Client: The target is bacterial ribosome-binding factor A: MEPIYIEPDGENNNSSRQDKVSEQLRRIAADFLEMESNKKSLITVTRATVSKDLKGSTIFITVLPENYENSALGFAKRNAGEFRDYVKSKIKLRVLPFFSFEIDKGEKIRQKIDEMKTS

The starting minibinder is: QDFKEIMKEVLEKFKKGKIDYEEAMRIVRNAFLKLVKKNGLSPDEIERELRELRIFRRAIRRYERQ

Predicted starting complex, target first:
Amino acid sequence: MEPIYIEPDGENNNSSRQDKVSEQLRRIAADFLEMESNKKSLITVTRATVSKDLKGSTIFITVLPENYENSALGFAKRNAGEFRDYVKSKIKLRVLPFFSFEIDKGEKIRQKIDEMKTS
Amino acid sequence: QDFKEIMKEVLEKFKKGKIDYEEAMRIVRNAFLKLVKKNGLSPDEIERELRELRIFRRAIRRYERQ
Repeated sequence: MEPIYIEPDGENNNSSRQDKVSEQLRRIAADFLEMESNKKSLITVTRATVSKDLKGSTIFITVLPENYENSALGFAKRNAGEFRDYVKSKIKLRVLPFFSFEIDKGEKIRQKIDEMKTS
Repeated sequence: QDFKEIMKEVLEKFKKGKIDYEEAMRIVRNAFLKLVKKNGLSPDEIERELRELRIFRRAIRRYERQ
């Protein structure tokens, strides 16, 4: 398997590199977190972000049913070391970002807007 | 109407590039929440619908890897 290549230099600013790394991290995180065996809830990685300097990254998840959100975040945080090792095996970066896990608030905002539809 | 049919339609739109991954997952999540709220599903029914959602998610991810 070829390591994932990140364009080292170019006229583009860090936003193109951020987008490529973010999508790679989303897929890697999904592979890691979707091995959850609890049939009573579903953890889905919806998106990831990485900071401009590539030192920080947030993995966003949704959890169904919603009452399992705290448990799912606890699971992710408890396994952060294993996740970091997994990322290291899948992507070739000199320095890995620090990872945070958050509930995807965009999903909740969209849901609230749908409930407010008038026509 | 039928949650399975909604997921099938969403997958078709995703395959055609009409919606991206984030939007696809948002639509299906909202449909699941409405199904549970509207019908008062039992825990067993919720687990069954979650299984169907896992199948959908797998299909989306398999397609995006092509």

Consultant: Every structure and binding outcome we discuss is computed rather than measured.

Client: What does R29A, in the binder's second helix, do?

Consultant: Predicted binding is much weaker. R29 lies against target T62 and L64, hydrogen-bonds to the V63 backbone and forms a salt bridge with E66. Alanine only grazes target L64 and Q111, and binder Y21 and E22 lose polar contacts too. Arginine's reach and charge both seem useful, so the starting design remains the template.

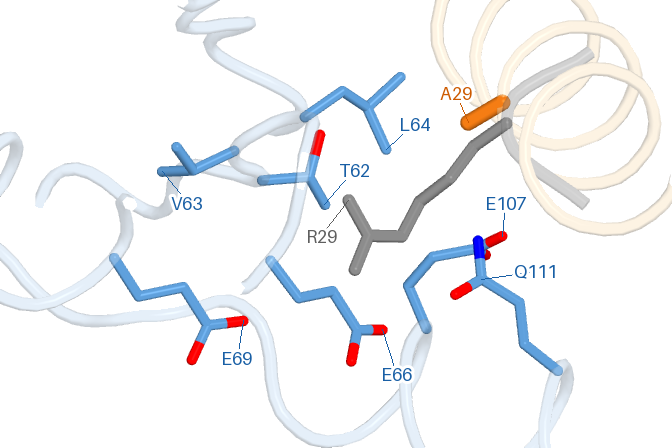
R29A near target T62, V63, L64 and E66, with the old side chain gray, the new one orange and target residues blue. The close-ups each come from a single predicted structure, whose polar contacts are dashed; the text follows the consensus of the predictions, so the two can differ.

Client: And L33F, one turn along?

Consultant: It ranks lower. Leucine rests against target L64 and Q111, whereas phenylalanine leaves L64 and lies against Q111 and E115. Trading a hydrophobic partner for a charged one probably suits the ring poorly.

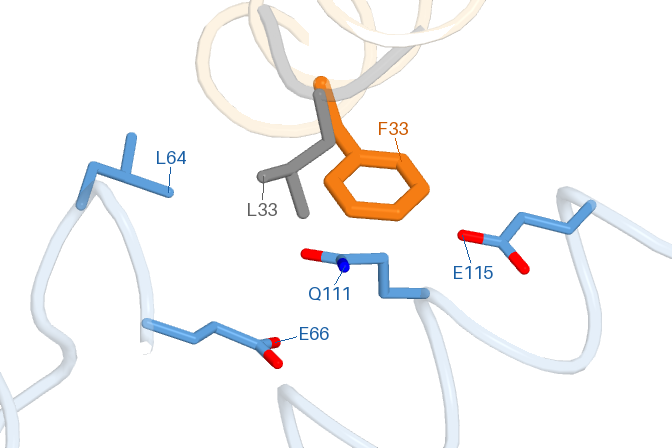
L33F beside target L64, Q111 and E115.

Client: What about E22Q, L53Y, R54L and E64L together?

Consultant: Computed binding drops sharply, and the variant cannot be placed reliably on the target. In the template, binder E22 and E64 pair with target R47 and R26, L53 touches target L42, and R54 hydrogen-bonds to the backbone of target N38 and S41. The substitutions remove those charges and R54's donor groups, but their effects can't be separated.

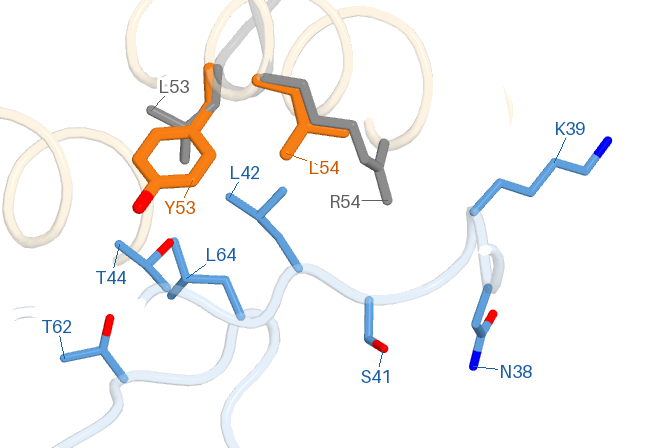
R54L and L53Y laid onto the template's pose, near target N38, S41 and L42.

Client: How does F32Y with L53M, R57W and E64L fare?

Consultant: It is predicted to impair binding. Y32 stays on target L64, and M53 reaches both L42 and L64. However, W57 merely leans on target T44, giving up arginine's salt bridge to E34 and hydrogen bonds to I43 and T44. The binder's new L64 cannot pair with target R26. The polar losses may outweigh the added packing.

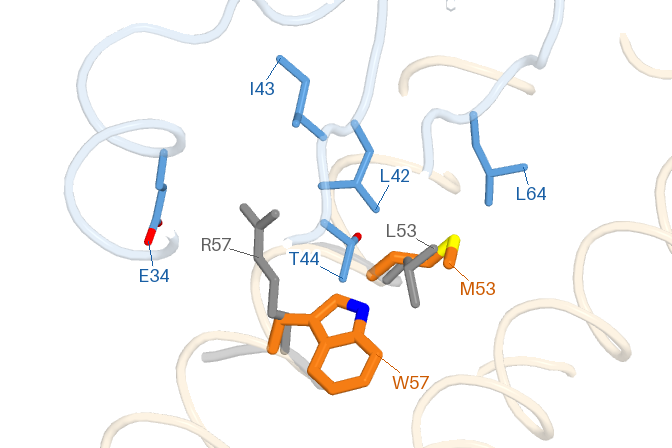
R57W and L53M with target E34, L42, T44 and L64.

Client: Suppose we combine E22K, F32S, E47D and R61Y.

Consultant: That ranks far lower, with no trustworthy model of the complex. E22K puts a positive charge where the template faces target R47, F32S removes a ring from target L64, and E47D shortens a side chain beside target K39 and K40. R61Y gives up the charge that pairs with target D31 and E34. Any of these could contribute.

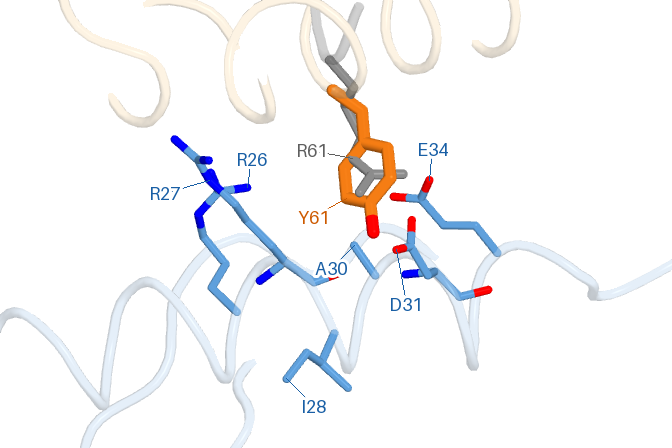
R61Y laid onto the template's pose, near target A30, D31 and E34.

Client: What happens with Y21L alone?

Consultant: Computed binding goes down. The tyrosine, in the second helix, lies against target R26 and T46 and hydrogen-bonds to the V45 backbone. Leucine only brushes target R26 and has no hydroxyl, which suggests this site wants a ring with a polar tip.

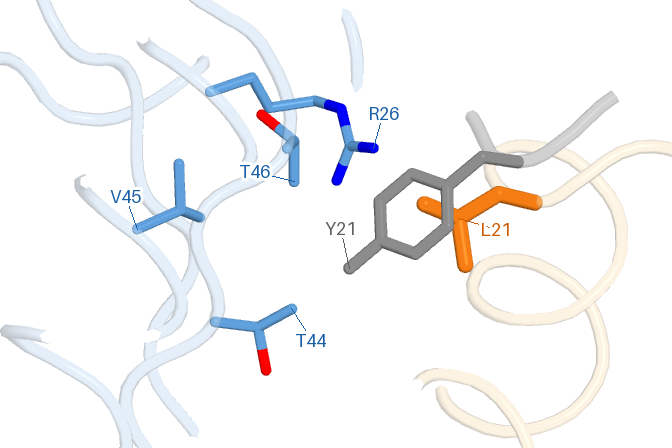
Y21L near target R26, V45 and T46.

Client: And M25F, in the same helix?

Consultant: It is expected to be a much weaker binder, and its position on the target becomes uncertain. Methionine makes only light contact with target T44, so lost contacts hardly explain this. A rigid ring may not fit where the flexible chain does.

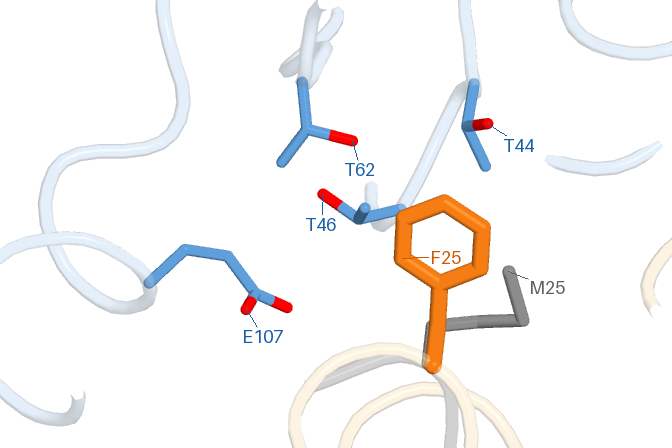
M25F laid onto the template's pose, near target T44, T46 and T62.

Client: What do E22I, N30P, R57V and R65Q do as a set?

Consultant: Predicted binding is weaker. I22 touches target T46 in place of the salt bridge to R47, and P30 loses the hydrogen bond to target D114 and may strain its helix. V57 scarcely reaches target L42 and cannot make arginine's polar contacts. Position 65 stays in faint contact with target D31. No single substitution can be blamed.

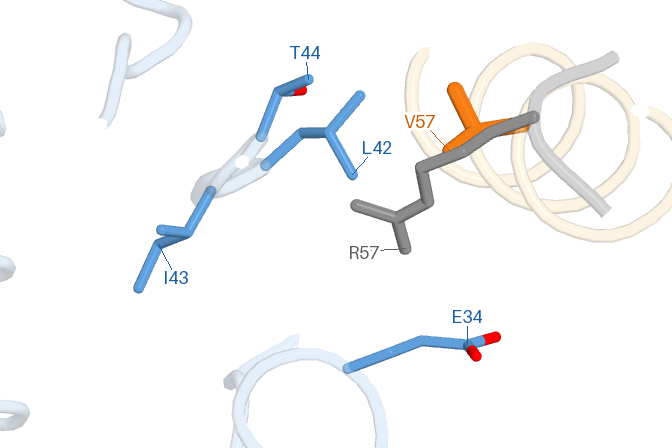
R57V with target E34, L42, I43 and T44.

Client: What about R57Q, in the third helix?

Consultant: It is predicted to improve binding and becomes the template. Glutamine rests against target L42 and T44 and keeps the hydrogen bond to T44. The salt bridge to target E34 passes to binder R58, though that also happens in the lower-ranking tryptophan and valine variants. A compact side chain that still hydrogen-bonds seems to suit this strand. Binder E22 also loses its salt bridge to target R47, which therefore looks dispensable.

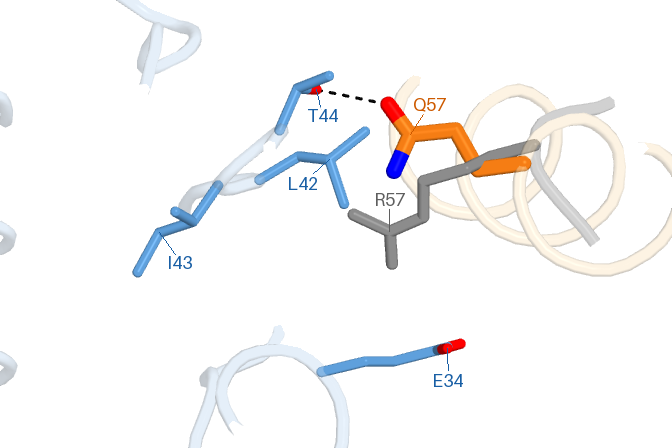
R57Q with target E34, L42, I43 and T44.

Client: How does L33F do on this template?

Consultant: Computed binding falls a long way. This time phenylalanine touches target L64 and Q111 just as leucine does, so the contacts don't explain the drop. With both templates favoring leucine, I infer that the ring's size or shape is unsuitable.

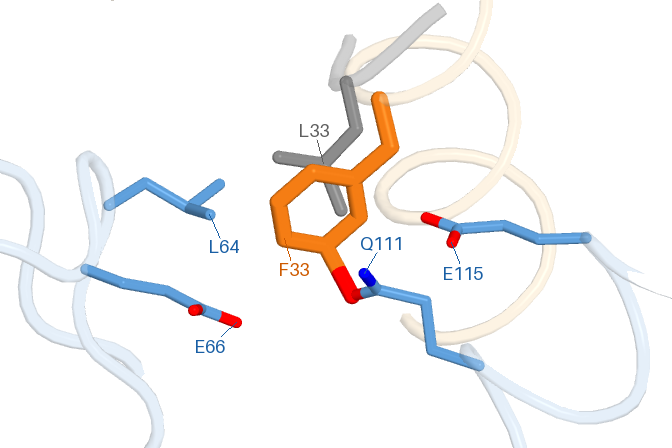
L33F beside target L64, E66 and Q111.

Client: And M7L, R29A, L33Q and R61M together?

Consultant: The variant ranks lower. Position 7 stays off the target. In this template R29 hydrogen-bonds to target T62 and pairs with E107, while alanine keeps only the contact with L64. Q33 brings a polar group against target L64 and E66, and M61 stays on target A30 without arginine's salt bridges to D31 and E34. R29A is a plausible cause, given its earlier result.

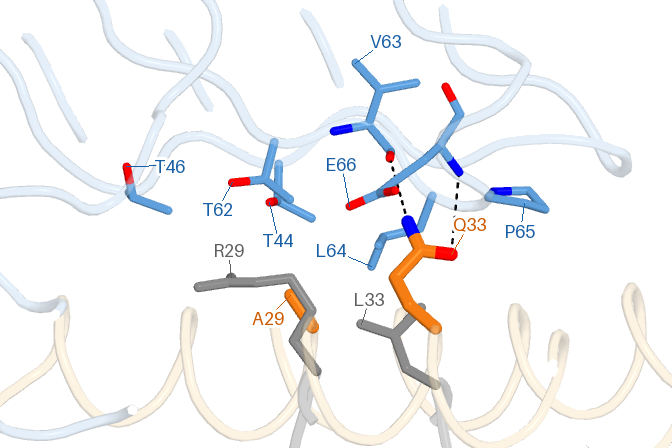
R29A and L33Q near target T62, L64 and E66.

Client: What does R29A do here by itself?

Consultant: Predicted binding is far weaker, and no dependable binding position emerges. Alanine cannot span target T62, L64 and E107 as arginine does, which supports R29 as an anchor. Why the previous combination suffers less is unclear.

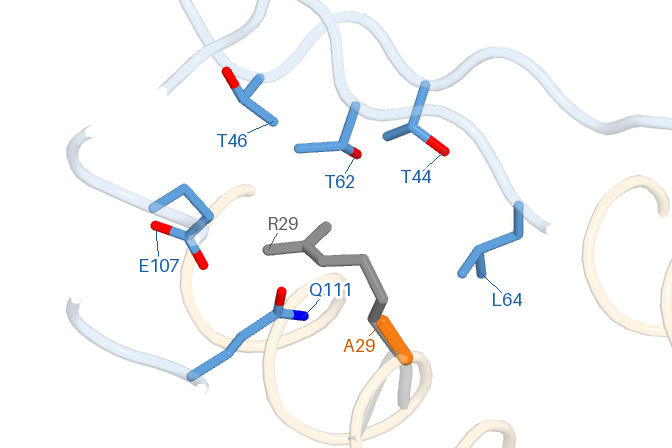
R29A laid onto the template's pose, near target T62, L64 and E107.

Client: What about E47A, early in the third helix?

Consultant: Computed binding is essentially unchanged, so the template stays. Glutamate lies against target K39 and K40, and alanine has no lasting contact. Despite the opposite charges, touching these flexible loop lysines appears to add little.

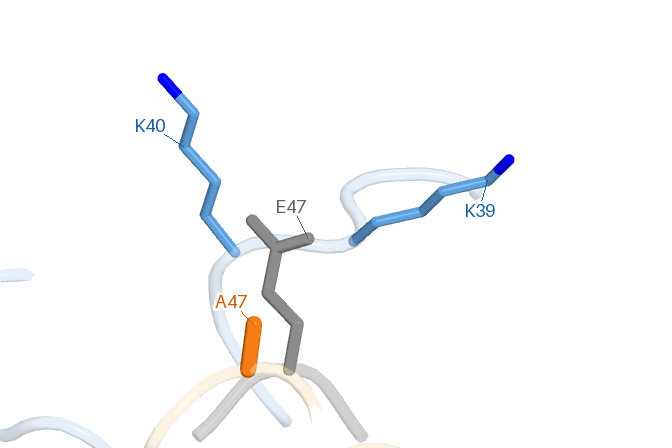
E47A beside target K39 and K40.

Client: How about Y21D, E22D, R29Q and F32W?

Consultant: That is expected to be a weaker binder. D21 gains a salt bridge to target R26 but loses tyrosine's packing and its bond to the V45 backbone, while D22 remains marginal. Q29 hydrogen-bonds to target T44 and Q111 but cannot form the salt bridge to E107. W32 covers target P65 as well as L64. The new contacts apparently don't make up for the old ones.

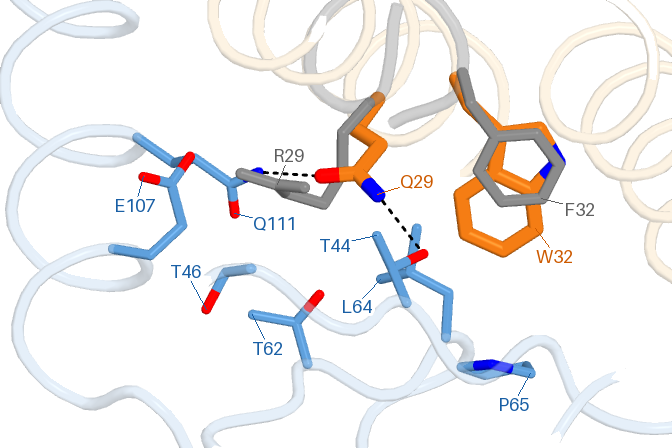
R29Q and F32W with target T44, L64, P65, E107 and Q111.

Client: And Q1P, V28A, K34R and R61M?

Consultant: Computed binding goes up, and all four substitutions enter the template. Positions 1 and 28 have no regular contact with the target, and position 34 just skims target T118 either way. M61 gives up the salt bridges to target D31 and E34 and lies against A30 and E34, while Q57 gains a hydrogen bond to the target's I43 backbone. Methionine may suit the small nonpolar patch at A30, but it isn't isolated here and also appears in a lower-ranking variant.

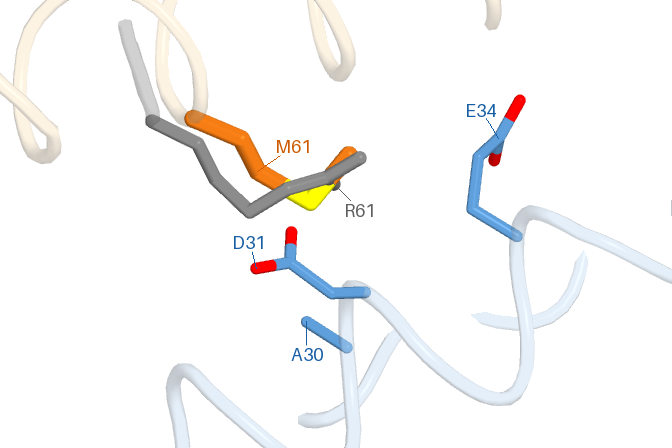
R61M with target A30, D31 and E34.

Client: What follows from Y21T, E22F, R34E and E64R?

Consultant: They are predicted to impair binding severely. T21, the binder's new E34 and R64 all drift out of contact, although F22 touches target T46. Tyrosine's backbone hydrogen bond is gone, as are the salt bridges from binder E64 to target R26 and R27. Arginine at 64 would probably be repelled there, though its share of the loss is unknown.

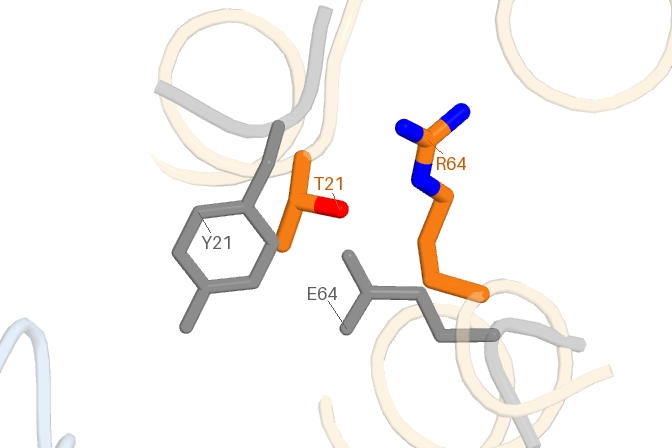
E64R and Y21T, with the old binder laid onto the new pose and no target residue close enough to draw.

Client: What about R34K, I46L, E47V and M61P?

Consultant: The variant ranks much lower, and the model cannot settle on a bound arrangement. Binder R34 and I46 have only glancing contacts, with target T118 and P65, and position 47 tolerated alanine. My suspicion falls on M61P, which removes the side chain lying against target A30 and E34 and probably distorts the third helix.

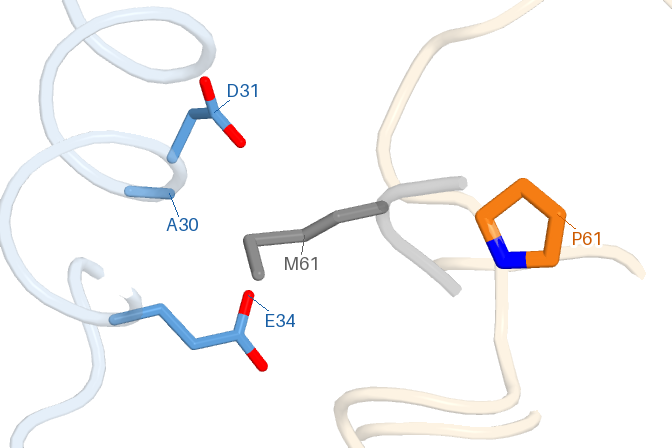
M61P near target A30, D31 and E34.

Client: And I55V, in that helix?

Consultant: It ranks about level with the template, which is kept. Neither side chain engages the target, so trimming a methyl group here seems to matter little.

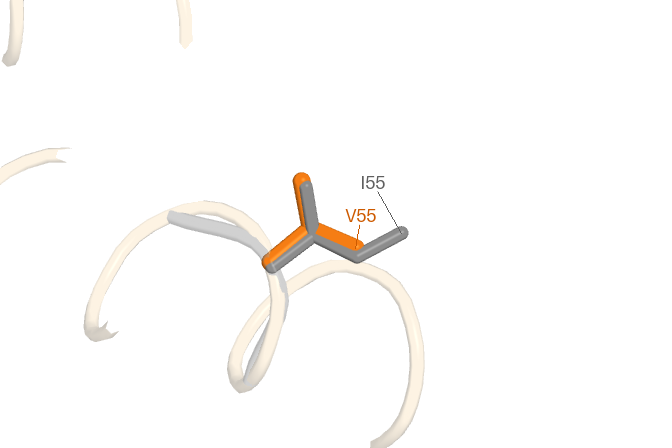
I55V, with no target residue close enough to draw.

Client: How do K37P, I46A, R54K and Q57R fare?

Consultant: Predicted binding weakens greatly. K54 preserves the contacts with target N38, S41 and L42, and A46 loses only a faint touch on target P65. R57 keeps the bond to the target's I43 backbone but loses glutamine's contacts with L42 and T44, in line with the earlier preference for glutamine. Position 37 is off the interface, but proline could disturb the second helix.

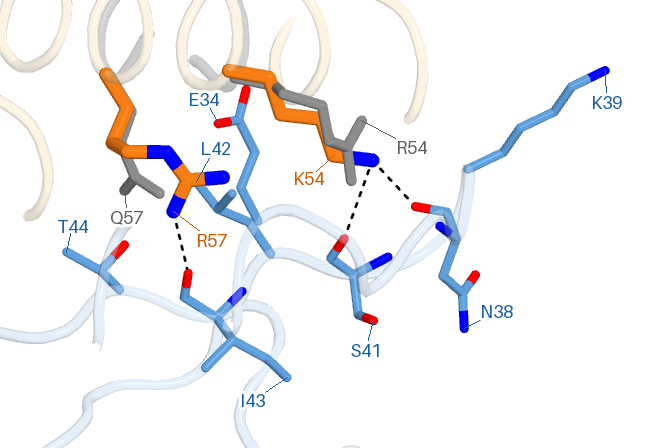
R54K and Q57R with target N38, S41, L42, I43 and T44.

Client: Which design is best overall?

Consultant: The one carrying R57Q plus Q1P, V28A, K34R and R61M. It ranks far above the start, with a confidently predicted interface: PDFKEIMKEVLEKFKKGKIDYEEAMRIARNAFLRLVKKNGLSPDEIERELRELRIFQRAIMRYERQ

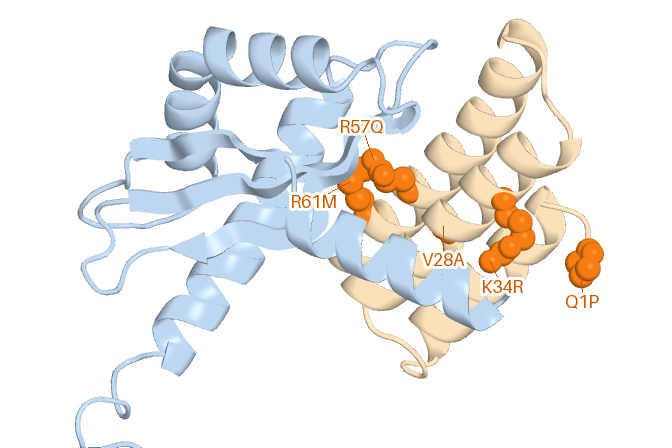
The final complex, with the target pale blue, the binder pale orange and side chains that differ from the start as orange spheres.

Client: So what does this target want from a binder?

Consultant: The predictions favor two helices that cover target L42 and L64 with hydrophobic side chains and make polar contacts around them. On the second helix, they favor arginine at 29 reaching target T62 and E107, tyrosine at 21 bonding to the target's V45 backbone, and leucine at 33 on target L64. Methionine at 25 lies against target T44.

On the third helix, they favor glutamine at 57, hydrogen-bonding to target I43 and T44. Other positions have less direct support: F32, L50 and L53 supply the hydrophobic cover, R54 bonds to the backbone of target N38 and S41, and M61 sits on target A30. Charges match along the target's helix, with binder R58 at target E34, R65 at target D31, and E64 at target R26 and R27. Binder positions 47 and 55 tolerate the smaller side chains tried alone.

The predictions argue against shortening R29, replacing Y21 or putting phenylalanine at 25 or 33. Less directly, since these come only in combinations, they disfavor proline within the binding helices and a positive charge at binder position 64.